A nanobody against an NADH:ubiquinone oxidoreductase subunit domain

The surface this nanobody covers is one side of a helix, together with nearby loops and strand residues. It belongs to the NADH:ubiquinone oxidoreductase 30kDa subunit domain-containing protein of an Actinomycetes bacterium. All structures and outcomes here come from a model that predicts and scores the interface, not from experiments.

Target sequence: MTQIPTRIDAVQWAQYFAKLAINEMTWFDFLTVIDRGEGLEVIVRVVNIASNESALVSTTVTQEVTSLTATYPGAGWYEREAQEMFGVTFIGLDDGRPLLHRSHTQGSPMRKSVTL

Starting nanobody: DVQLVESGGGLVQPGGSLRLSCAASGFTSSIKAQGWFRQAPGKEREFIGAINLRTGRTYYAISERGRFTISRDNSKNTLYLQMNSLRPEDTAVYYCAADTIIYDGYDGSELIDYWGQGTLVTVSS

The two are predicted to dock like this:
């Protein structure tokens, strides 16, 4: 069976994950980004380790989304990777250390242009 | 109505300890979880940890390094946060939260049901 993400508005991104965390979804599994042409779909999976229950959650953004590192510190690696590959900004991701390179990477090599 | 009132905040020196309380009133059997969050100036609200009220299981954010302990006195309807080895970066407003656990079929409109007003903790030398 294919798990379908629960889609939420980007303005509720951090608050939704706060709700998941208070309800025992404390393990950060992954974050990935899909370029949908007119926007970027950010997809995250979190897990209740004790029950093996999981939540798959997505939102669509154009430039920025709130960082989940305040709730899931393990998100930081994936968020920094996504910033480097797609040019999306994770607001509140303030560690400042690049994960893939020490030097600045110009552009967003995984992002595609929208073509009409 | 459910009300959550935090107390026990204040000024403390680095390395010190502080115990926060969250007195709850109006609780019903529909409340399944309580937890602690904090928010430093200019930052997003950070999850600290929570307790499942049905099982009594406590759980913490991974960044927690064993300095904080959550407990609950069911007879007083009071949640506690024991904070040890405090550092200046622990300075924040600390919030108690309570929630009903409803997950099926939601579209992102379901948020944490109840928040307290917060109590300020300042850690400085």
């Amino acid at each position: 069976m294919t798990q379908i993400p629960t889609r939420i508005d980007a303005v509720q991104w951090a608050q939704y994950f706060a709700k998941l965390a208070i309800n025992e979804m404390t393990w950060f599994d992954f974050l990935t980004v899909i370029d949908r042409g007119e926007g970027l779909e950010v997809i995250v999976r979190v897990v209740n380790i004790a029950s093996n229950e999981s939540a798959l959650v997505s939102t669509t953004v154009t430039q920025e989304v709130t960082s989940l590192t305040a709730t899931y510190p393990g998100a930081g690696w994936y968020e920094r990777e996504a910033q480097e590959m797609f040019g999306v900004t994770f607001i509140g991701l303030d560690d400042g250390r690049p994960l893939l390179h020490r030097s600045h990477t110009q552009g967003s090599p995984m992002r595609k242009s929208v073509t009409l | 109505d459910v009300q959550l009132v935090e107390s026990g905040g204040g000024l403390v020196q680095p390395g010190g300890s502080l115990r926060l309380s969250c007195a709850a009133s109006g609780f019903t059997s529909s409340i399944k979880a309580q937890g602690w969050f904090r928010q430093a100036p200019g930052k997003e609200r950070e999850f600290i940890g929570a307790i499942n009220l049905r099982t009594g299981r406590t759980y913490y954010a991974i960044s927690e390094r064993g300095r904080f302990t959550i407990s609950r006195d069911n007879s007083k309807n009071t949640l506690y946060l024991q904070m040890n080895s405090l550092r200046p970066e622990d300075t924040a407003v600390y919030y108690c939260a309570a929630d009903t656990i409803i997950y099926d079929g939601y579209d992102g409109s379901e948020l944490i049901d109840y928040w307290g007003q917060g109590t300020l903790v300042t850690v400085s030398s």

Numbering is sequential along each chain, not by an antibody scheme. At the start, the binder's Ala33, Phe37, Phe47, Ala50, Tyr59 and Ile112 gather around target Ile22. Its second binding loop, CDR2, meets target Glu24, while the third, CDR3, lies along the helix around Lys19. Each step mutates the reference, meaning the best design so far.

What does N52H do, given that binder Asn52 in CDR2 hydrogen bonds to target Glu24? The variant is inferior by the score, and the starting design stays the reference. The model cannot place it confidently, so the histidine's contacts are unknown. A ring may fit less easily beside Glu24 than a small amide does.

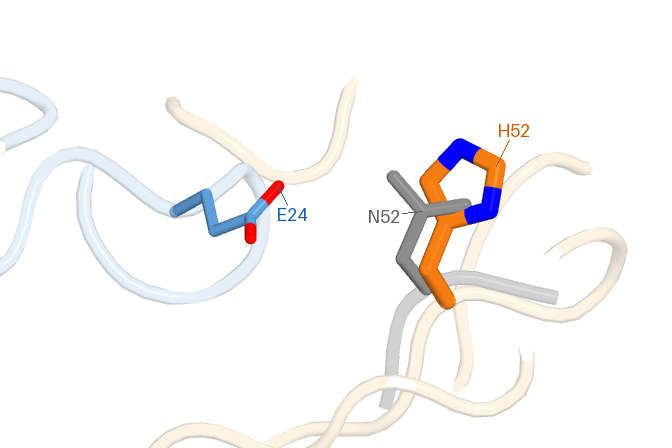
N52H laid onto the reference pose, with the old side chain in gray, the new one in orange and target Glu24 in blue. Each close-up shows one of several predicted models, with close polar atoms joined by dashes; some don't hold up in repeat predictions, and the text doesn't count them.

Binder Tyr103 in CDR3 rests against target Leu20, so how does Y103W fare? It is superior by the score and becomes the reference. Trp103 keeps the Leu20 contact and also reaches target Met25. In this version of the loop, the larger ring probably covers more nonpolar surface.

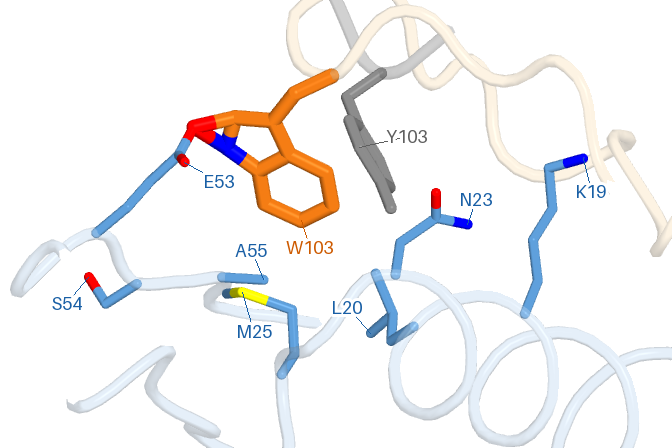
Y103W among target residues including Lys19, Leu20, Asn23 and Met25.

What follows from G35A/I101N/L111E? Binder Gly35 grazes target Ile22, and binder Ile101 grazes Lys19 and Asn23. Binder Leu111 lies against target Gln15 and hydrogen bonds to Lys19 through its backbone. By the score, the combination is far inferior, and it is dropped. No reliable pose emerges. Crowding near Ile22 or a charge in place of leucine could be responsible, but the effects cannot be separated.

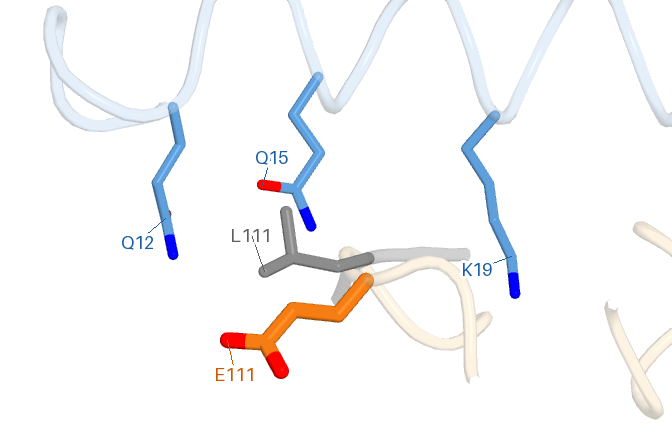
L111E with target Gln12, Gln15 and Lys19.

Does E110N matter, when binder Glu110 only brushes target Tyr16 and Lys19? It proves far inferior by the score, and the reference keeps its glutamate. The variant has no dependable pose, and such light contacts do not explain so large a loss.

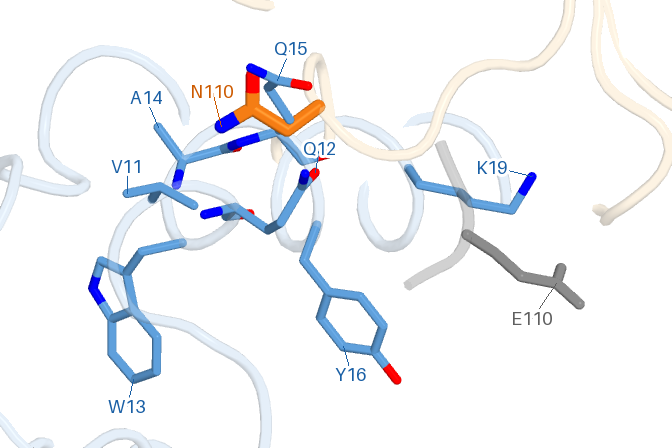
E110N overlaid on the reference pose, near target Gln12, Gln15, Tyr16 and Lys19.

What about G105D, at a CDR3 glycine with no consistent target contact? The result is far inferior by the score, so Gly105 stays. The model finds no convincing placement, and contacts offer no explanation. Glycine allows backbone angles that other residues resist, so aspartate may distort the loop, or its charge may be unwelcome.

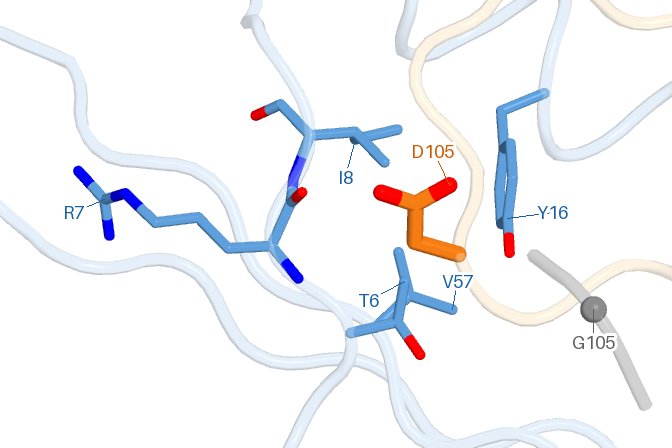
G105D laid onto the reference pose, with target Thr6, Arg7, Ile8, Tyr16 and Val57.

How does Y59F/W103Y/G108A compare with the reference? Binder Tyr59 hydrogen bonds to the backbone of target Ile22 and lies against Ile22, Glu24 and Thr26. Binder Trp103 covers target Leu20 and Met25, while binder Gly108 skims Thr6, Arg7, Ile8, Gln12 and Tyr16. The set is far inferior by the score and is not kept. Its pose is uncertain. Phenylalanine lacks the hydroxyl for the bond to Ile22, a plausible cost, though either companion mutation may contribute.

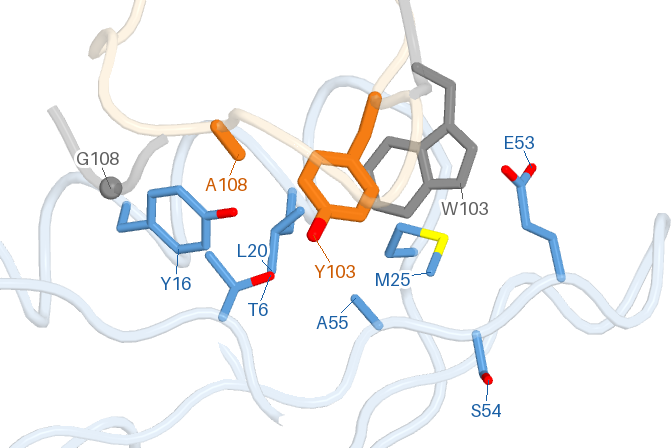
W103Y and G108A on the reference pose, with target residues including Thr6, Tyr16, Leu20 and Met25.

What comes of I102N/W103Y/E110N? Binder Ile102 has no lasting target contact, Trp103 sits against target Leu20 and Met25, and Glu110 lightly touches target Tyr16 and Lys19. This variant is far superior by the score, and all three mutations pass into the new reference. Asn110 hydrogen bonds to target Gln12 and leans on Tyr16, while neither Asn102 nor Tyr103 holds a steady contact.

The new contacts suit a short, neutral amide, yet E110N alone is far inferior in the previous reference, and W103Y undoes an earlier gain. The mutations therefore seem to depend on one another, perhaps because the residues at 102 and 103 affect how the loop presents position 110. No single one can take the credit.

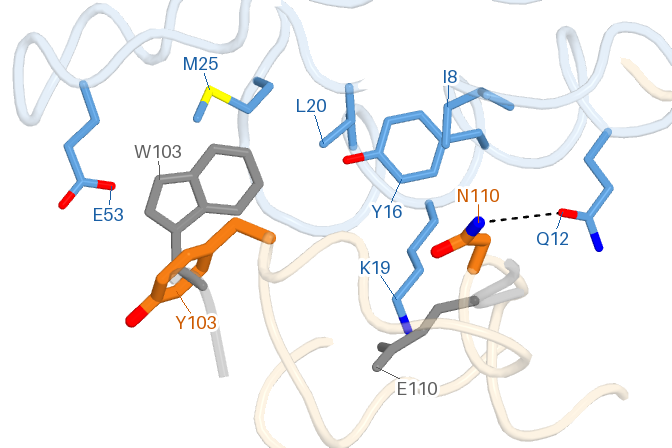
E110N and W103Y with target residues including Gln12, Tyr16, Leu20 and Met25.

Binder Asn52 still hydrogen bonds to target Glu24, so what is the effect of N52Y? By the score it is far inferior, and Asn52 is retained. Tyr52 hydrogen bonds to the backbone of target Ala21 and presses against Asn23 and Glu24. However, binder Phe47 and Tyr59 both lose their packing against target Ile22, and Tyr59 loses its bond to that residue's backbone. The bulky ring appears to gain its own contacts by displacing more valuable ones.

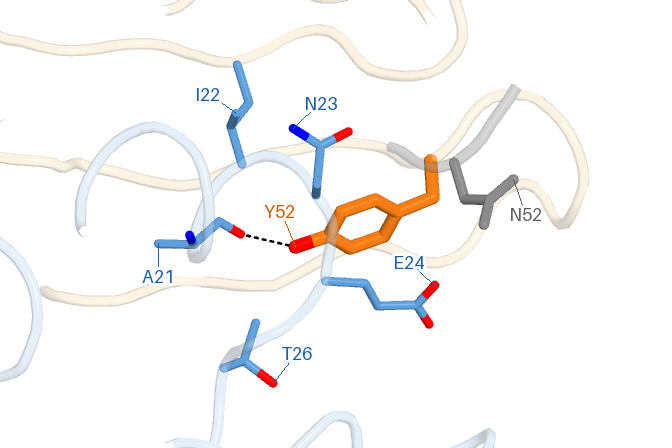
N52Y with target Ala21, Ile22, Asn23, Glu24 and Thr26.

What happens with N110S, where binder Asn110 bonds to target Gln12 and rests on Tyr16? The serine variant is inferior by the score, leaving the reference unchanged. Ser110 instead touches and hydrogen bonds to target Lys19. Serine may be too short to engage Gln12 and Tyr16, and in this loop another contact with the already well-attended lysine seems a poor exchange.

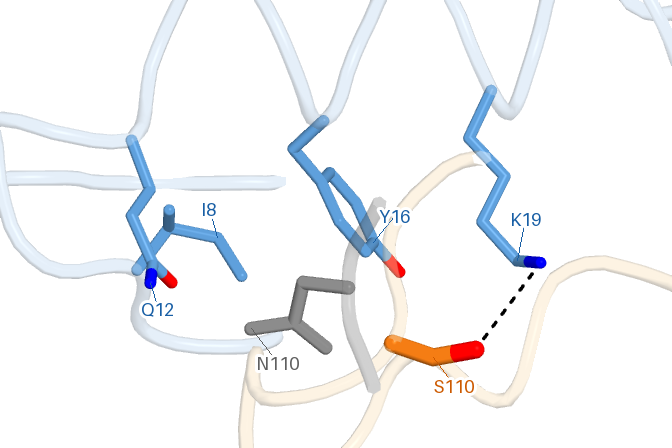
N110S with target Ile8, Gln12, Tyr16 and Lys19.

Where does G105S/S109G/D113I rank? Binder Gly105 has no regular partner on the target, and Ser109 and Asp113 only graze target Lys19. It ranks as far inferior by the score and is set aside. There is no trustworthy pose, and the old contacts explain little. Removing one glycine and adding another could alter the loop's shape, and losing a negative charge near the lysine could also matter.

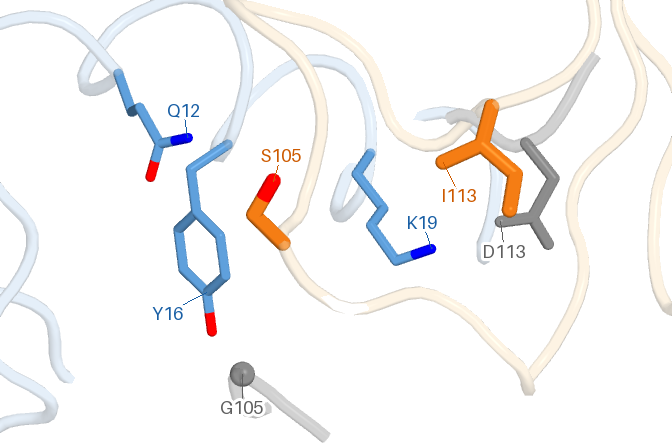
D113I and G105S overlaid on the reference pose, with target Gln12, Tyr16 and Lys19.

How does the design respond to N52E/N110I/D113W? Binder Asn52 bonds to target Glu24, Asn110 engages target Gln12 and Tyr16, and Asp113 just reaches target Lys19. The variant is far inferior by the score and is discarded. The model cannot settle on a placement. Glutamate might repel Glu24, isoleucine has no side-chain group to bond with Gln12, and tryptophan adds considerable bulk, but this step isolates none of them.

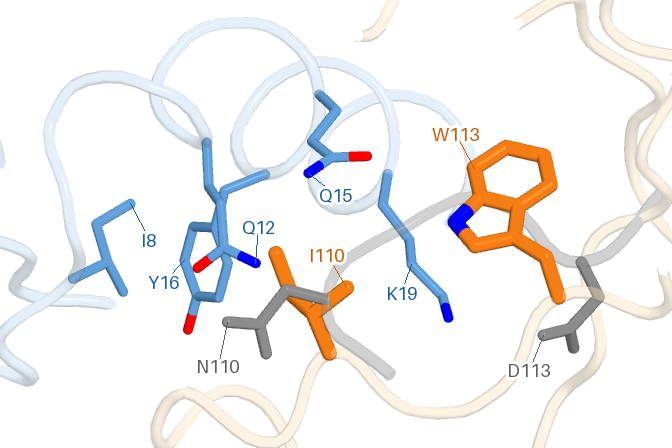
N110I and D113W with target Ile8, Gln12, Gln15, Tyr16 and Lys19.

What does R57Y/D99S/L111Y bring? Binder Arg57 forms a salt bridge with target Glu24 and touches the target's Ala50. Binder Asp99 lies against target Lys19, forms a salt bridge with it and hydrogen bonds to Asn23. Binder Leu111 contacts target Gln15 and, through its backbone, Lys19. The outcome is far inferior by the score, and the reference stands. No pose is reliable, but neutral replacements cannot preserve either salt bridge, which is a likely part of the loss.

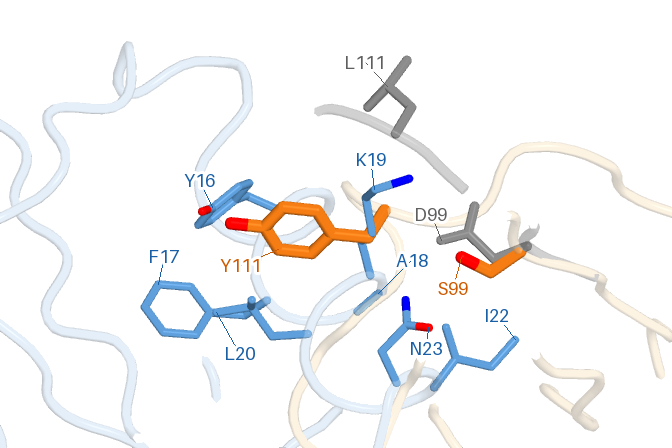
L111Y and D99S laid onto the reference pose, near target Ala18, Lys19, Ile22 and Asn23.

How does Y59I/D99L/D113R turn out? Binder Tyr59 bonds to the target's Ile22 backbone and covers Ile22, Glu24 and Thr26. Binder Asp99 pairs with target Lys19 and Asn23, and binder Asp113 brushes the same lysine. Far inferior by the score, the variant goes no further. With its placement uncertain, chemistry can only suggest why: the tyrosine's ring and hydroxyl are gone, and Lys19 would face a leucine and a like-charged arginine in place of acidic side chains.

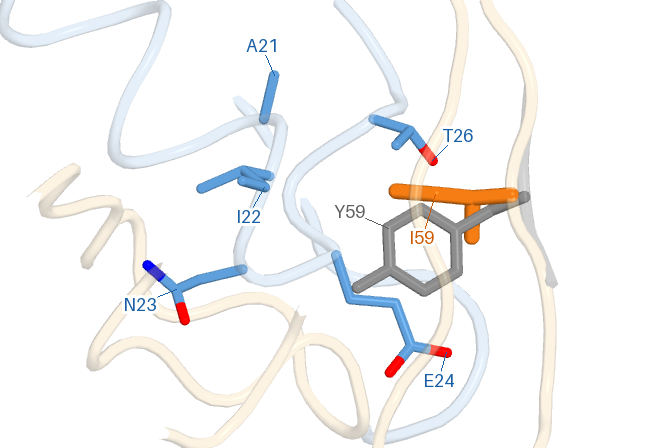
Y59I on the reference pose, with target Ala21, Ile22, Asn23, Glu24 and Thr26.

What results from G35D/N110T/L111Y? Binder Gly35 lightly touches target Ile22, Asn110 meets target Gln12 and Tyr16, and Leu111 meets target Gln15 and Lys19. The score puts the variant down as far inferior, and it is not adopted. The nanobody takes a different pose, in which Asp35 forms a salt bridge with target Lys19, Thr110 bonds to target Gln15 and rests on Lys19, and Tyr111 has no steady contact. The new salt bridge apparently does not make up for the arrangement that is lost, though which mutation drives the shift is unknown.

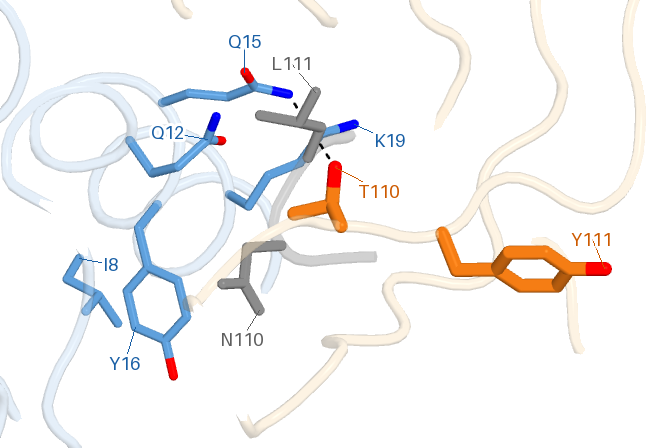
N110T and L111Y with target Ile8, Gln12, Gln15, Tyr16 and Lys19.

What does G108W do, now that binder Gly108 has no persistent target contact? It is far inferior by the score, so the glycine remains. The model gives no credible pose, and there is no lost contact to blame. The loop may need glycine's flexibility here, or lack room for so large a ring.

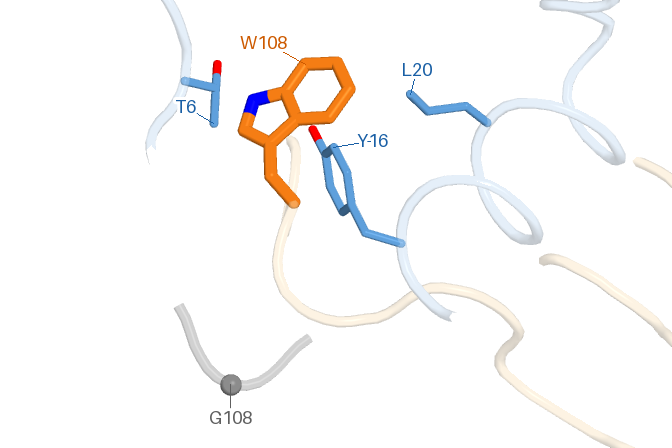
G108W overlaid on the reference pose, with target Thr6, Tyr16 and Leu20.

The best design of the series is the one produced by I102N/W103Y/E110N. Because position 103 returns to tyrosine, it differs from the start only by I102N/E110N. It is far superior to the start by the score, and its predicted interface is confident.

Final nanobody: DVQLVESGGGLVQPGGSLRLSCAASGFTSSIKAQGWFRQAPGKEREFIGAINLRTGRTYYAISERGRFTISRDNSKNTLYLQMNSLRPEDTAVYYCAADTINYDGYDGSNLIDYWGQGTLVTVSS

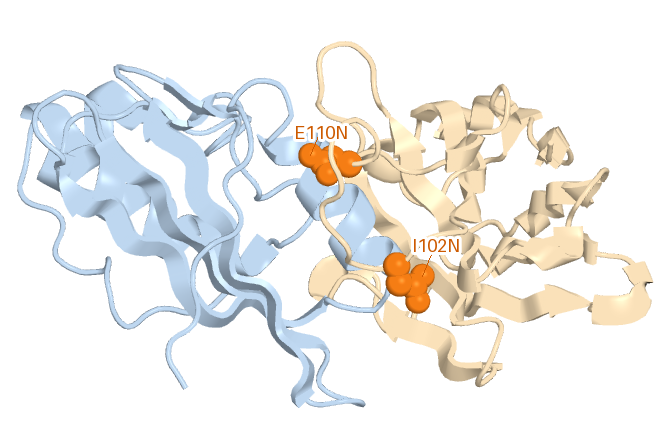
The whole final complex, with the target in pale blue, the binder in pale orange and the side chains that differ from the start as orange spheres.

The predictions favor a binder that surrounds target Ile22 and its neighbors Ala18 and Ala21 with nonpolar side chains: small ones at binder positions 33 and 50, aromatic ones at 37, 47 and 59, and isoleucine at 112. Hydrogen bonds to the target's backbone come from the Tyr59 hydroxyl and the Phe47 backbone, while framework Glu44 and Glu46 rest on target Thr66 and Ala70. Most of these positions are never varied, so their roles are read from the modelled contacts.

Around that center, the favored design matches the target's polar groups. A compact Asn52 and a positive Arg57 face target Glu24, a negative Asp99 faces target Lys19 and Asn23, and Leu111 lies along target Gln15. Asn110 suits target Gln12 and Tyr16, but is favored only in the loop that also carries Asn102 and Tyr103. The predictions argue against rings at binder position 52, aspartate at 105, tryptophan at 108, combinations that strip away the salt bridges, and new contacts gained at the expense of the packing around target Ile22.